# Fitting a nanobody to a bacterial transcriptional regulator

The surface this nanobody covers is a mostly helical face of a bacterial transcriptional regulator, where charged side chains lie among leucines, alanines and threonines, with loops along the edge. All structures and outcomes here are computed, and none is confirmed by experiment.

Target: MKKCSEQSLTDLGTRVRRARLAKGYSQDDFAERCGLHRTYIGSIERGERNFTVLNLIKIAKALDTSVGDLFGDKTSSDQE

Starting nanobody: QVQLVESGGGLVQAGGSLRLSCVVSGSTSSAIAYGWYRQAPGKQRELVAAIARGGAIDYVDSVKGRFTISKDNAKKTVYLQMNSLKPEDTADYFCNLLEYSGGYRDVWGQGTQVTVSS

This is the structural model for those sequences.
Amino acid sequence: MKKCSEQSLTDLGTRVRRARLAKGYSQDDFAERCGLHRTYIGSIERGERNFTVLNLIKIAKALDTSVGDLFGDKTSSDQE
Amino acid sequence: QVQLVESGGGLVQAGGSLRLSCVVSGSTSSAIAYGWYRQAPGKQRELVAAIARGGAIDYVDSVKGRFTISKDNAKKTVYLQMNSLKPEDTADYFCNLLEYSGGYRDVWGQGTQVTVSS
């Protein structure tokens, strides 16, 4: 079940941003790899836009990961 | 296993400078990025700066040209040099480590308070 709280969107957005940075992609390059507009990528990274499931799948593919891994947090606040 | 300890916060007048340090202990073999976040009272925690393992650096617009993130691999320490500080920079500053090993994991420090007086 997805959580769509404001903090969850911000957390996911900053994860996407840091994962993109770790791959060495500019926003332009990353948008092209996702098949999405750069403006959309920027909005997602800033937590300013809710995402569709289809677009999240495209983002996860470009990061060589899964949607589950992007949402997952092994060190969530409810645990150690 | 991995722990982060921040230091260097304090009270400073507007226009002043501070340097935050984040000492990393434990294995960093899965680390893909380090970052500094901040959280002002009543606000959400926000990314300030990030540095990837490969050296790529990113800043949010509000701190570009004033803050510099760097990493000393020998000392296992991540720094945030903060210049031209403004009252709106007042916040708790947190060091962060993003790991990837079959999934993503964020590791957080305890935070260090920065207060900028006008």

Numbering runs sequentially along each chain. Each step modifies the parent sequence, meaning the best design so far, and is judged against it. Substituted residues always belong to the nanobody, and their contact partners to the target.

## Step 1

Here Ile57→Tyr, Asp58→Tyr and Tyr104→Asp are examined. In CDR2, Ile57 grazes the target's Leu21, while Asp58 rests on it and forms salt bridges with Arg17 and Arg20. In CDR3, Tyr104 lies against Arg15, Ala19, Asp69 and Leu70. Predicted binding is greatly diminished, and no reliable pose emerges. Losing the salt bridges and placing a carboxylate beside Asp69 could both contribute.

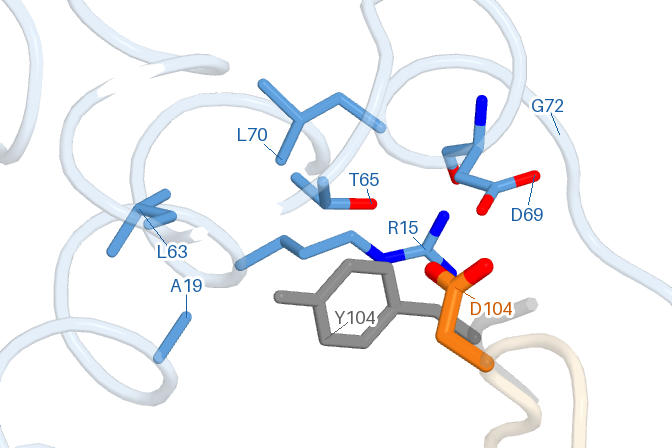
Tyr104→Asp overlaid on the parent pose, with the old side chain gray, the new one orange and target residues, including Arg15, Asp69 and Leu70, blue. These views use one predicted model apiece and draw its polar contacts as dashes; the text counts only contacts that most of the models share.

## Step 2

Ala52→Met enlarges a CDR2 residue tucked against the target's Leu21 and Ala22, Asp58→Trp replaces the partner of Arg17 and Arg20, and Arg105→Lys alters a CDR3 contact with Lys74. My read of the prediction: probably a large loss in affinity. The nanobody cannot be placed with confidence, perhaps because two bulky groups crowd Leu21 while a complementary charge disappears.

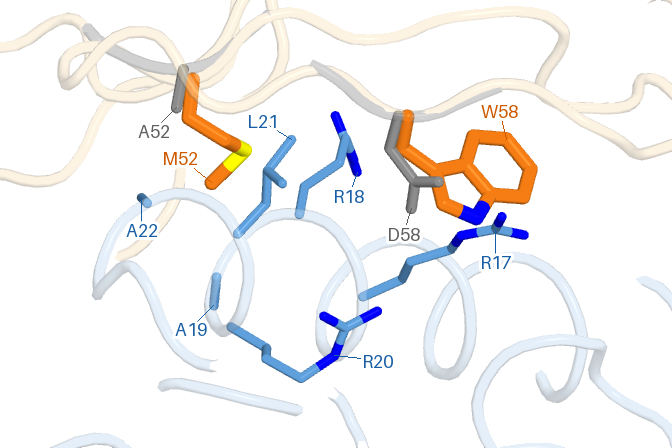
Asp58→Trp and Ala52→Met on the parent pose, near target Arg17, Arg20, Leu21 and Ala22.

## Step 3

Ile32 in CDR1 leans on the target's Ala22, and Arg105 on Lys74. Introducing Ile32→Leu and Arg105→Thr leaves predicted affinity about the same, so the parent sequence stays. Both new residues only brush those partners, suggesting that neither contact matters much.

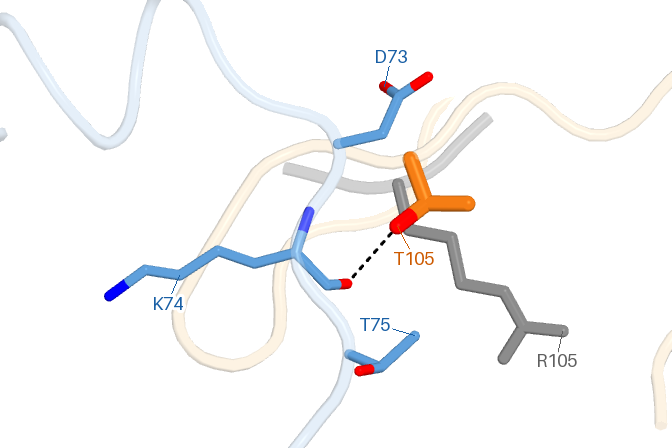
Arg105→Thr beside target Asp73, Lys74 and Thr75.

## Step 4

Here Ser101→Tyr and Asp106→His are examined in CDR3. Ser101 has a backbone hydrogen bond to the target's Lys74, and Asp106 pairs with both Arg15 and Arg18. Modelled binding falls sharply, leaving no trustworthy pose. A mostly neutral histidine would be a poor partner for two arginines, although the tyrosine may share the blame.

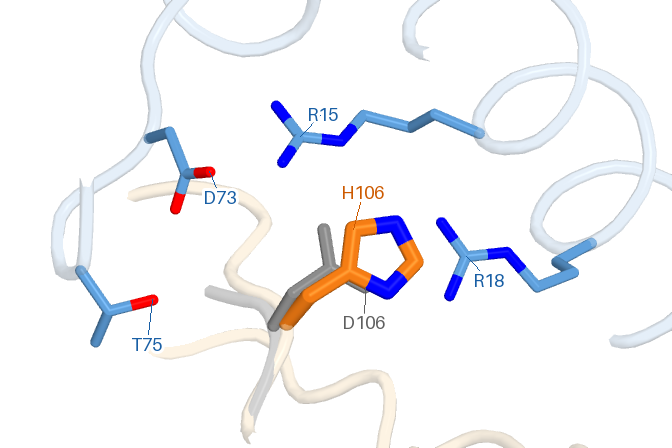
Asp106→His on the parent pose, with target Arg15 and Arg18.

## Step 5

Ala50→Leu changes a CDR2 residue just within reach of the target's Arg18 and Leu21, and Asp58→Ile replaces the acid facing Arg17 and Arg20. I read the prediction as a probable steep drop in affinity. The binding mode is unresolved, but isoleucine cannot form salt bridges, and leucine may not fit.

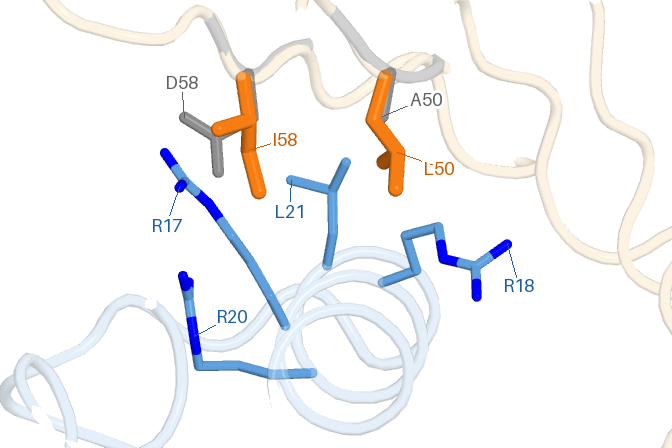
Asp58→Ile and Ala50→Leu on the parent pose, with target Arg17, Arg18, Arg20 and Leu21.

## Step 6

Asp58 pairs with the target's Arg17 and Arg20; in CDR3, Tyr100 hydrogen-bonds to Thr65 and Asp69, and Gly102 skims Asp69 and Lys74. Introducing Asp58→Asn, Tyr100→Trp and Gly102→Leu greatly decreases predicted affinity. No dependable structure results. Asparagine keeps the shape without the charge and tryptophan lacks the hydroxyl, so several polar contacts may fail together.

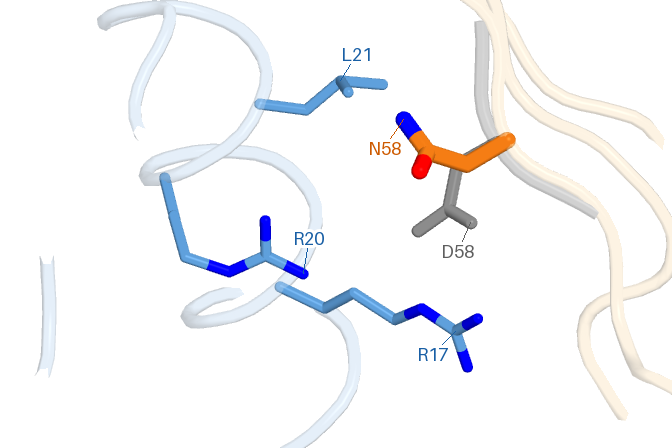
Asp58→Asn on the parent pose, facing target Arg17, Arg20 and Leu21.

## Step 7

Here Ile32→Glu, Ala52→Met and Tyr104→Glu are examined. Ile32 and Ala52 both meet the target's Ala22, while Tyr104 covers the patch around Leu70. Computed binding is much weaker, with no convincing placement. As in step 1, an acid at 104 would face a partly nonpolar patch bordered by Asp69, though its own effect is not isolated.

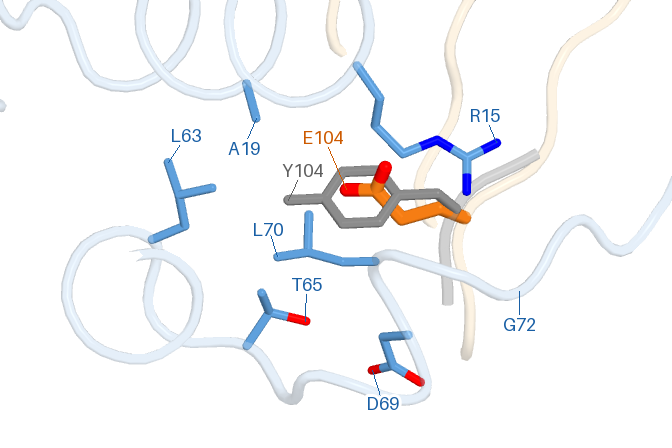
Tyr104→Glu on the parent pose, among target Arg15, Ala19, Asp69 and Leu70.

## Step 8

Gly102→Arg adds a long side chain where the loop lightly touches the target's Asp69 and Lys74. My read: probably a gain in predicted affinity, and this becomes the parent sequence.

Arg102 itself only grazes Asp69 and Ser77. However, the nanobody's Tyr104 trades packing on Asp69 for a backbone-to-backbone hydrogen bond with it, and framework Arg45 gains a backbone hydrogen bond to the target's Gln7. The benefit may come from reseating the loop, helped by positive charge near an acid.

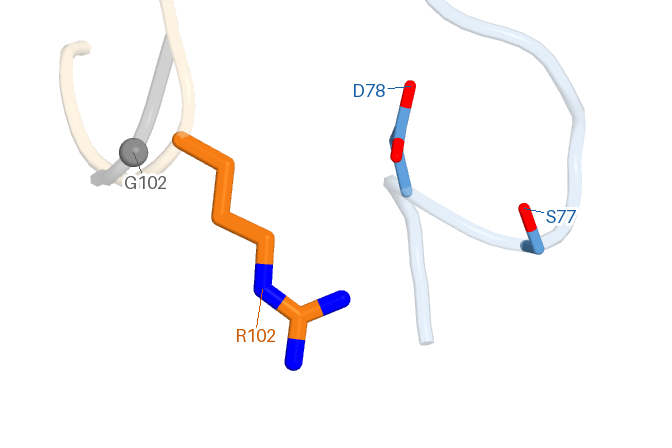
Gly102→Arg near target Ser77 and Asp78.

## Step 9

Ala33 in CDR1 has no consistent partner, while Leu98 in CDR3 rests on the target's Arg18. Introducing Ala33→Ser and Leu98→Phe decreases predicted affinity. Ser33 hydrogen-bonds to Arg18, and Phe98 spreads over Arg15, Arg18 and Ala19, but the nanobody's Tyr37, Arg45 and Ala52 lose contacts with Thr14, Gln7 and Ala22, respectively. I suspect the ring props the surfaces apart.

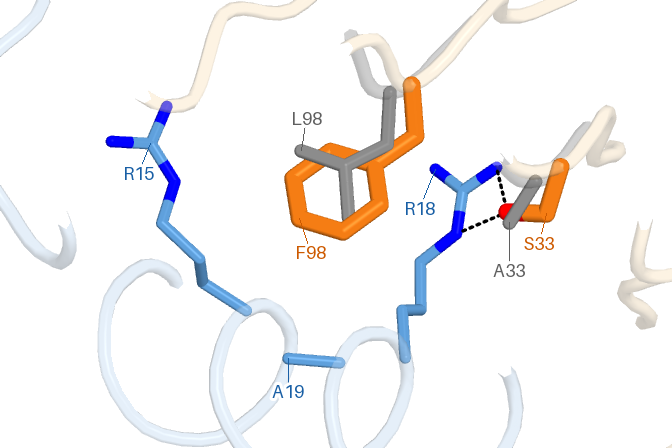
Leu98→Phe and Ala33→Ser with target Arg15, Arg18 and Ala19.

## Step 10

Here Ala33→Ser is examined with Ala56→Asn and Ser101→Arg. Of the three, only Ala56 in CDR2 currently has a steady contact, against the target's Leu21. Predicted binding is enhanced, and all three substitutions carry forward.

Ser33 again bonds to Arg18 through backbone and side chain, Asn56 hydrogen-bonds to the Leu21 backbone, and Arg101 finds no lasting partner. The nanobody's Tyr104 adds a backbone bond with Asp73, while Asp58 loses its bridge to Arg20. The new hydrogen bonds plausibly explain the gain, and serine's presence here points to Phe98 as the trouble in step 9.

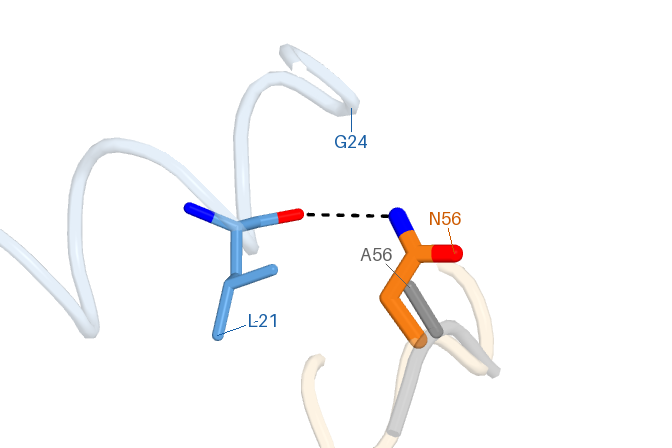
Ala56→Asn beside target Leu21 and Gly24.

## Step 11

Tyr100→Arg replaces the side chain bonded to the target's Thr65 and Asp69. My read of the prediction: probably no real difference, and tyrosine stays. Arg100 hydrogen-bonds to the Asp64 backbone but approaches the like-charged Lys23, so the new bond may roughly offset the costs.

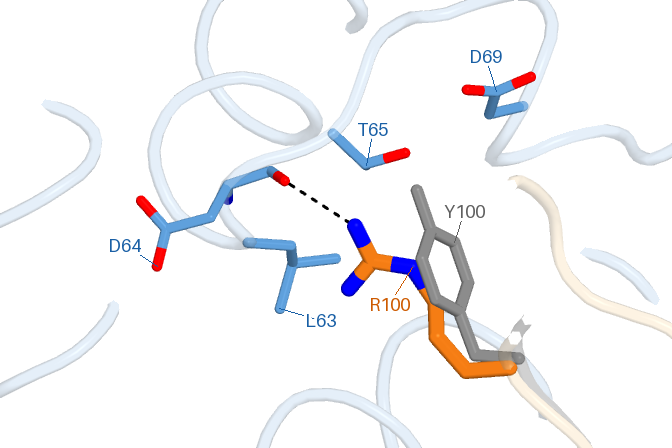
Tyr100→Arg with target Asp64, Thr65 and Asp69.

## Step 12

Asn56 bonds to the target's Leu21 backbone, Leu98 lies on Arg18, and Arg105 brushes Arg15 and Asp73. Introducing Asn56→Lys, Leu98→Val and Arg105→Gln sharply decreases predicted affinity. Lys56 lies along Leu21 and Gly24, Val98 still meets Arg18, and Gln105 settles against Asp73. The nanobody's Asp106 loses its salt bridge to Arg18, a likely cost that cannot be assigned to one substitution.

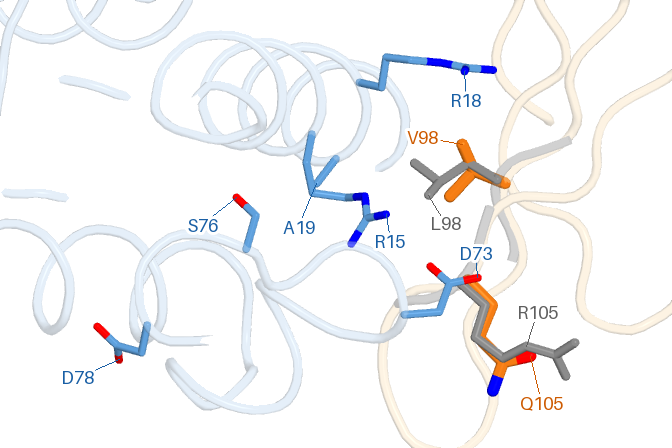
Arg105→Gln and Leu98→Val near target Arg15, Arg18 and Asp73.

## Step 13

Here Tyr34→Trp, Tyr104→Phe and Asp106→Val are examined. Tyr34 in CDR1 scarcely reaches the target's Arg18, Tyr104 covers Arg15, Ala19 and Leu70, and Asp106 bridges Arg15 and Arg18. Modelled binding is severely diminished, and the pose becomes uncertain. Removing the acid at 106 is my leading suspect, as in step 4.

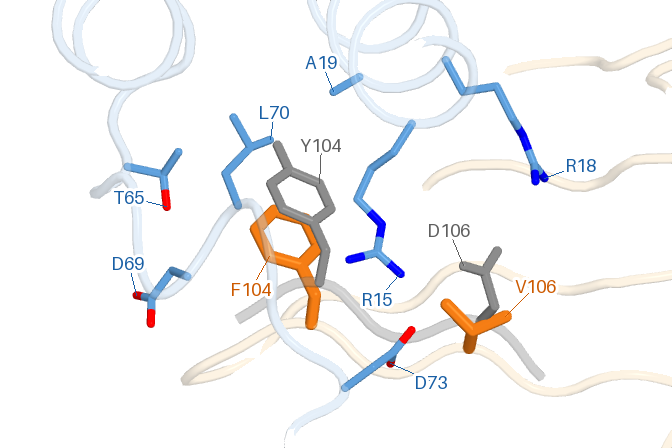
Tyr104→Phe and Asp106→Val on the parent pose, with target Arg15, Arg18 and Leu70.

## Step 14

Arg101→Phe changes a residue without a regular partner, and Tyr104→Met replaces the ring over the target's Arg15, Ala19 and Leu70. My read: probably higher predicted affinity, and both enter the parent sequence.

Met104 keeps the packing against Arg15 and Leu70 and the backbone bonds with Asp69 and Asp73, and adds a backbone hydrogen bond to Arg15. The nanobody's Asp106 gains a salt bridge with Lys74. Flexible methionine may let the loop settle more closely, though Phe101, with no steady contact, could act indirectly.

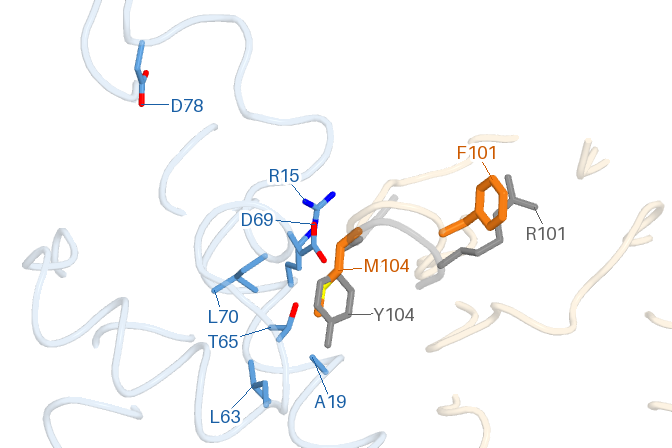
Tyr104→Met and Arg101→Phe with target Arg15, Ala19, Asp69 and Leu70.

## Step 15

Phe101 has no consistent contact, while Asp106 now engages the target's Arg15, Arg18 and Lys74. Introducing Phe101→Ser and Asp106→Glu greatly decreases predicted affinity. Glu106 retains only the Arg15 bridge, and the nanobody's Met104 loses its hydrogen bonds to Arg15 and Asp73. Since the charge is conserved, the extra methylene probably misplaces the carboxylate.

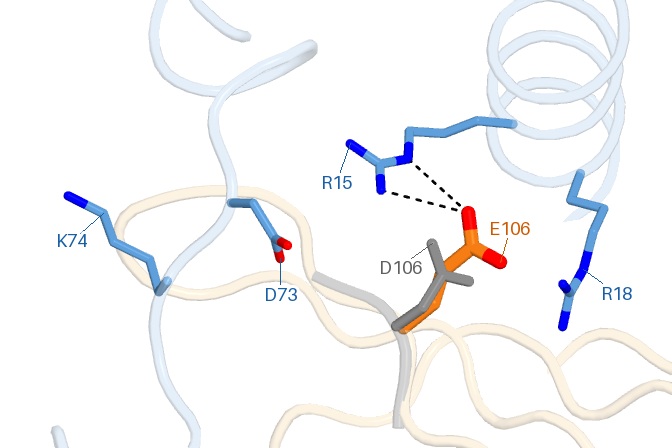
Asp106→Glu among target Arg15, Arg18, Asp73 and Lys74.

## Step 16

Here Ala52→Gly, Leu97→Val and Tyr100→Arg are examined. Ala52 sits against the target's Ala22, Leu97 in CDR3 grazes Arg18, and Tyr100 holds Thr65 and Asp69. Computed binding is far weaker. Gly52 and Val97 make only glancing contacts, Arg100 bonds to the backbone of Leu63 and Asp64, and the nanobody's Asp106 loses its bonds to Asp73 and Lys74. Arg100 was tolerated earlier, so its companions or the changed parent sequence probably matter.

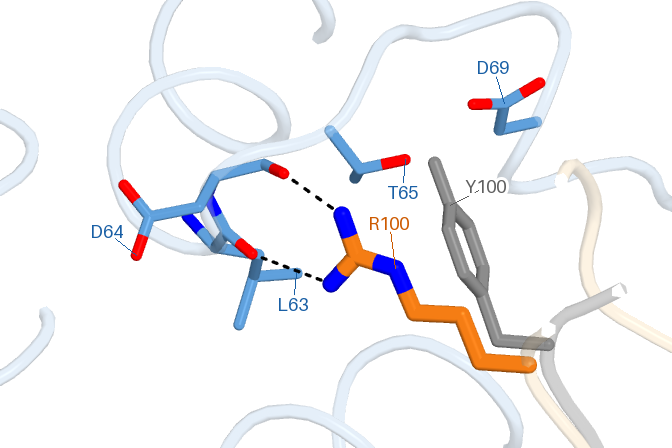
Tyr100→Arg beside target Leu63, Asp64, Thr65 and Asp69.

## Step 17

Asn56→Phe, Leu97→Val and Leu98→Ile alter, in turn, the hydrogen bond to the target's Leu21, a faint touch on Arg18, and packing against Arg15 and Arg18. I read the prediction as probably a large loss in affinity. Phe56 covers Leu21 and Gly24 and the other two keep their partners, but the nanobody's Met104 loses its hydrogen bonds to Arg15 and Asp73. Two adjacent β-branched residues may shift the base of CDR3.

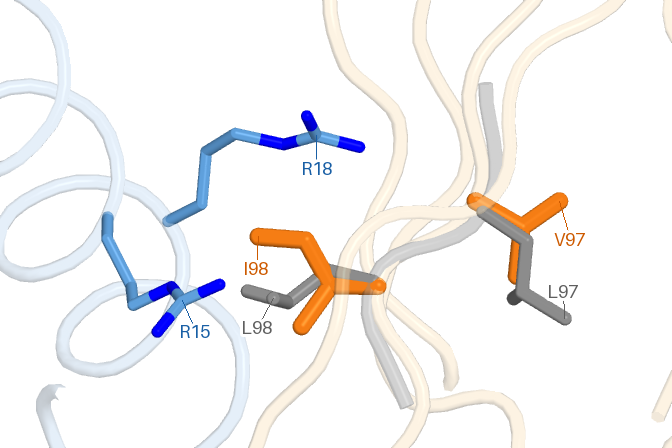
Leu98→Ile and Leu97→Val with target Arg15 and Arg18.

## Step 18

Asn56 rests on the target's Leu21 and bonds to its backbone. Introducing Asn56→Gly leaves predicted affinity essentially unchanged, and the parent sequence stands. Glycine makes no lasting contact, while the nanobody's Ala52 regains Leu21. Either that compensates or the asparagine's bond contributes little.

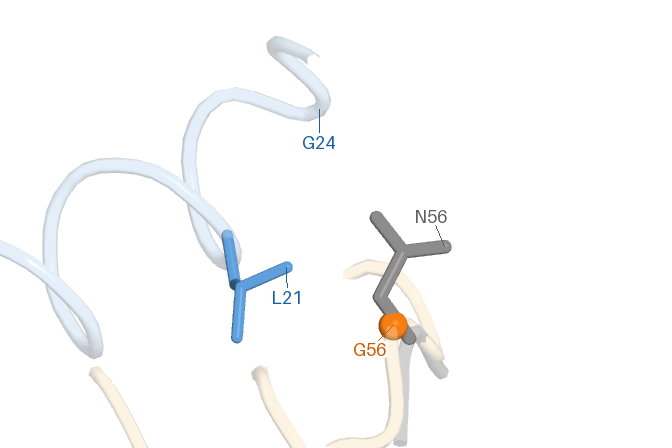
Asn56→Gly near target Leu21 and Gly24.

## Step 19

Here Met104→Phe and Asp106→Glu are examined. Met104 lies on the target's Arg15 and Leu70, and Asp106 bridges Arg15, Arg18 and Lys74. Predicted binding is diminished. Phe104 touches Arg15, Ala19, Asp69 and Leu70 but lacks the backbone hydrogen bonds, and Glu106 again pairs only with Arg15. Broader packing apparently cannot replace the polar network.

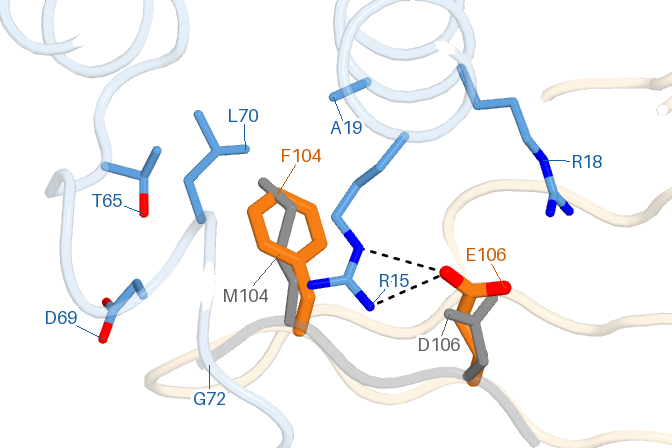
Met104→Phe and Asp106→Glu with target Arg15, Arg18, Asp69 and Leu70.

## What this target wants from a binder

The best design is that of step 14, predicted to bind far better than the start. It carries Ala33→Ser, Ala56→Asn, Ser101→Phe, Gly102→Arg and Tyr104→Met.

Final nanobody: QVQLVESGGGLVQAGGSLRLSCVVSGSTSSAISYGWYRQAPGKQRELVAAIARGGNIDYVDSVKGRFTISKDNAKKTVYLQMNSLKPEDTADYFCNLLEYFRGMRDVWGQGTQVTVSS

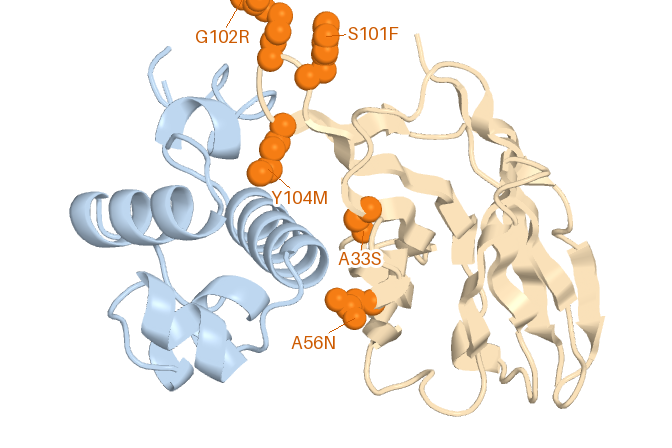
The final complex, with the target pale blue, the nanobody pale orange and side chains that differ from the start as orange spheres.

The predictions favor a binder organized around the target's arginines. A short acid at nanobody position 106 meets Arg15, Arg18 and Lys74, and another at 58 meets Arg17. The nanobody's Ser33, Tyr37 and Asn96 surround Arg18 with hydrogen bonds, while Leu47 and Leu98 lie against it.

Toward the target's Asp69 and Asp73, they favor arginine at 102 and a flexible, nonpolar side chain at 104, whose backbone bonds to both target residues. Tyr100 adds hydrogen bonds nearby, although arginine matched it in one setting. Nanobody positions 32, 56 and 105 also tolerate some change.

The predictions argue against replacing Asp58 or Asp106, even with close relatives, putting an acid at 104, or exchanging Leu98 for an aromatic or β-branched residue. Those substitutions always came with others, so the warnings rest on recurring patterns rather than isolated effects.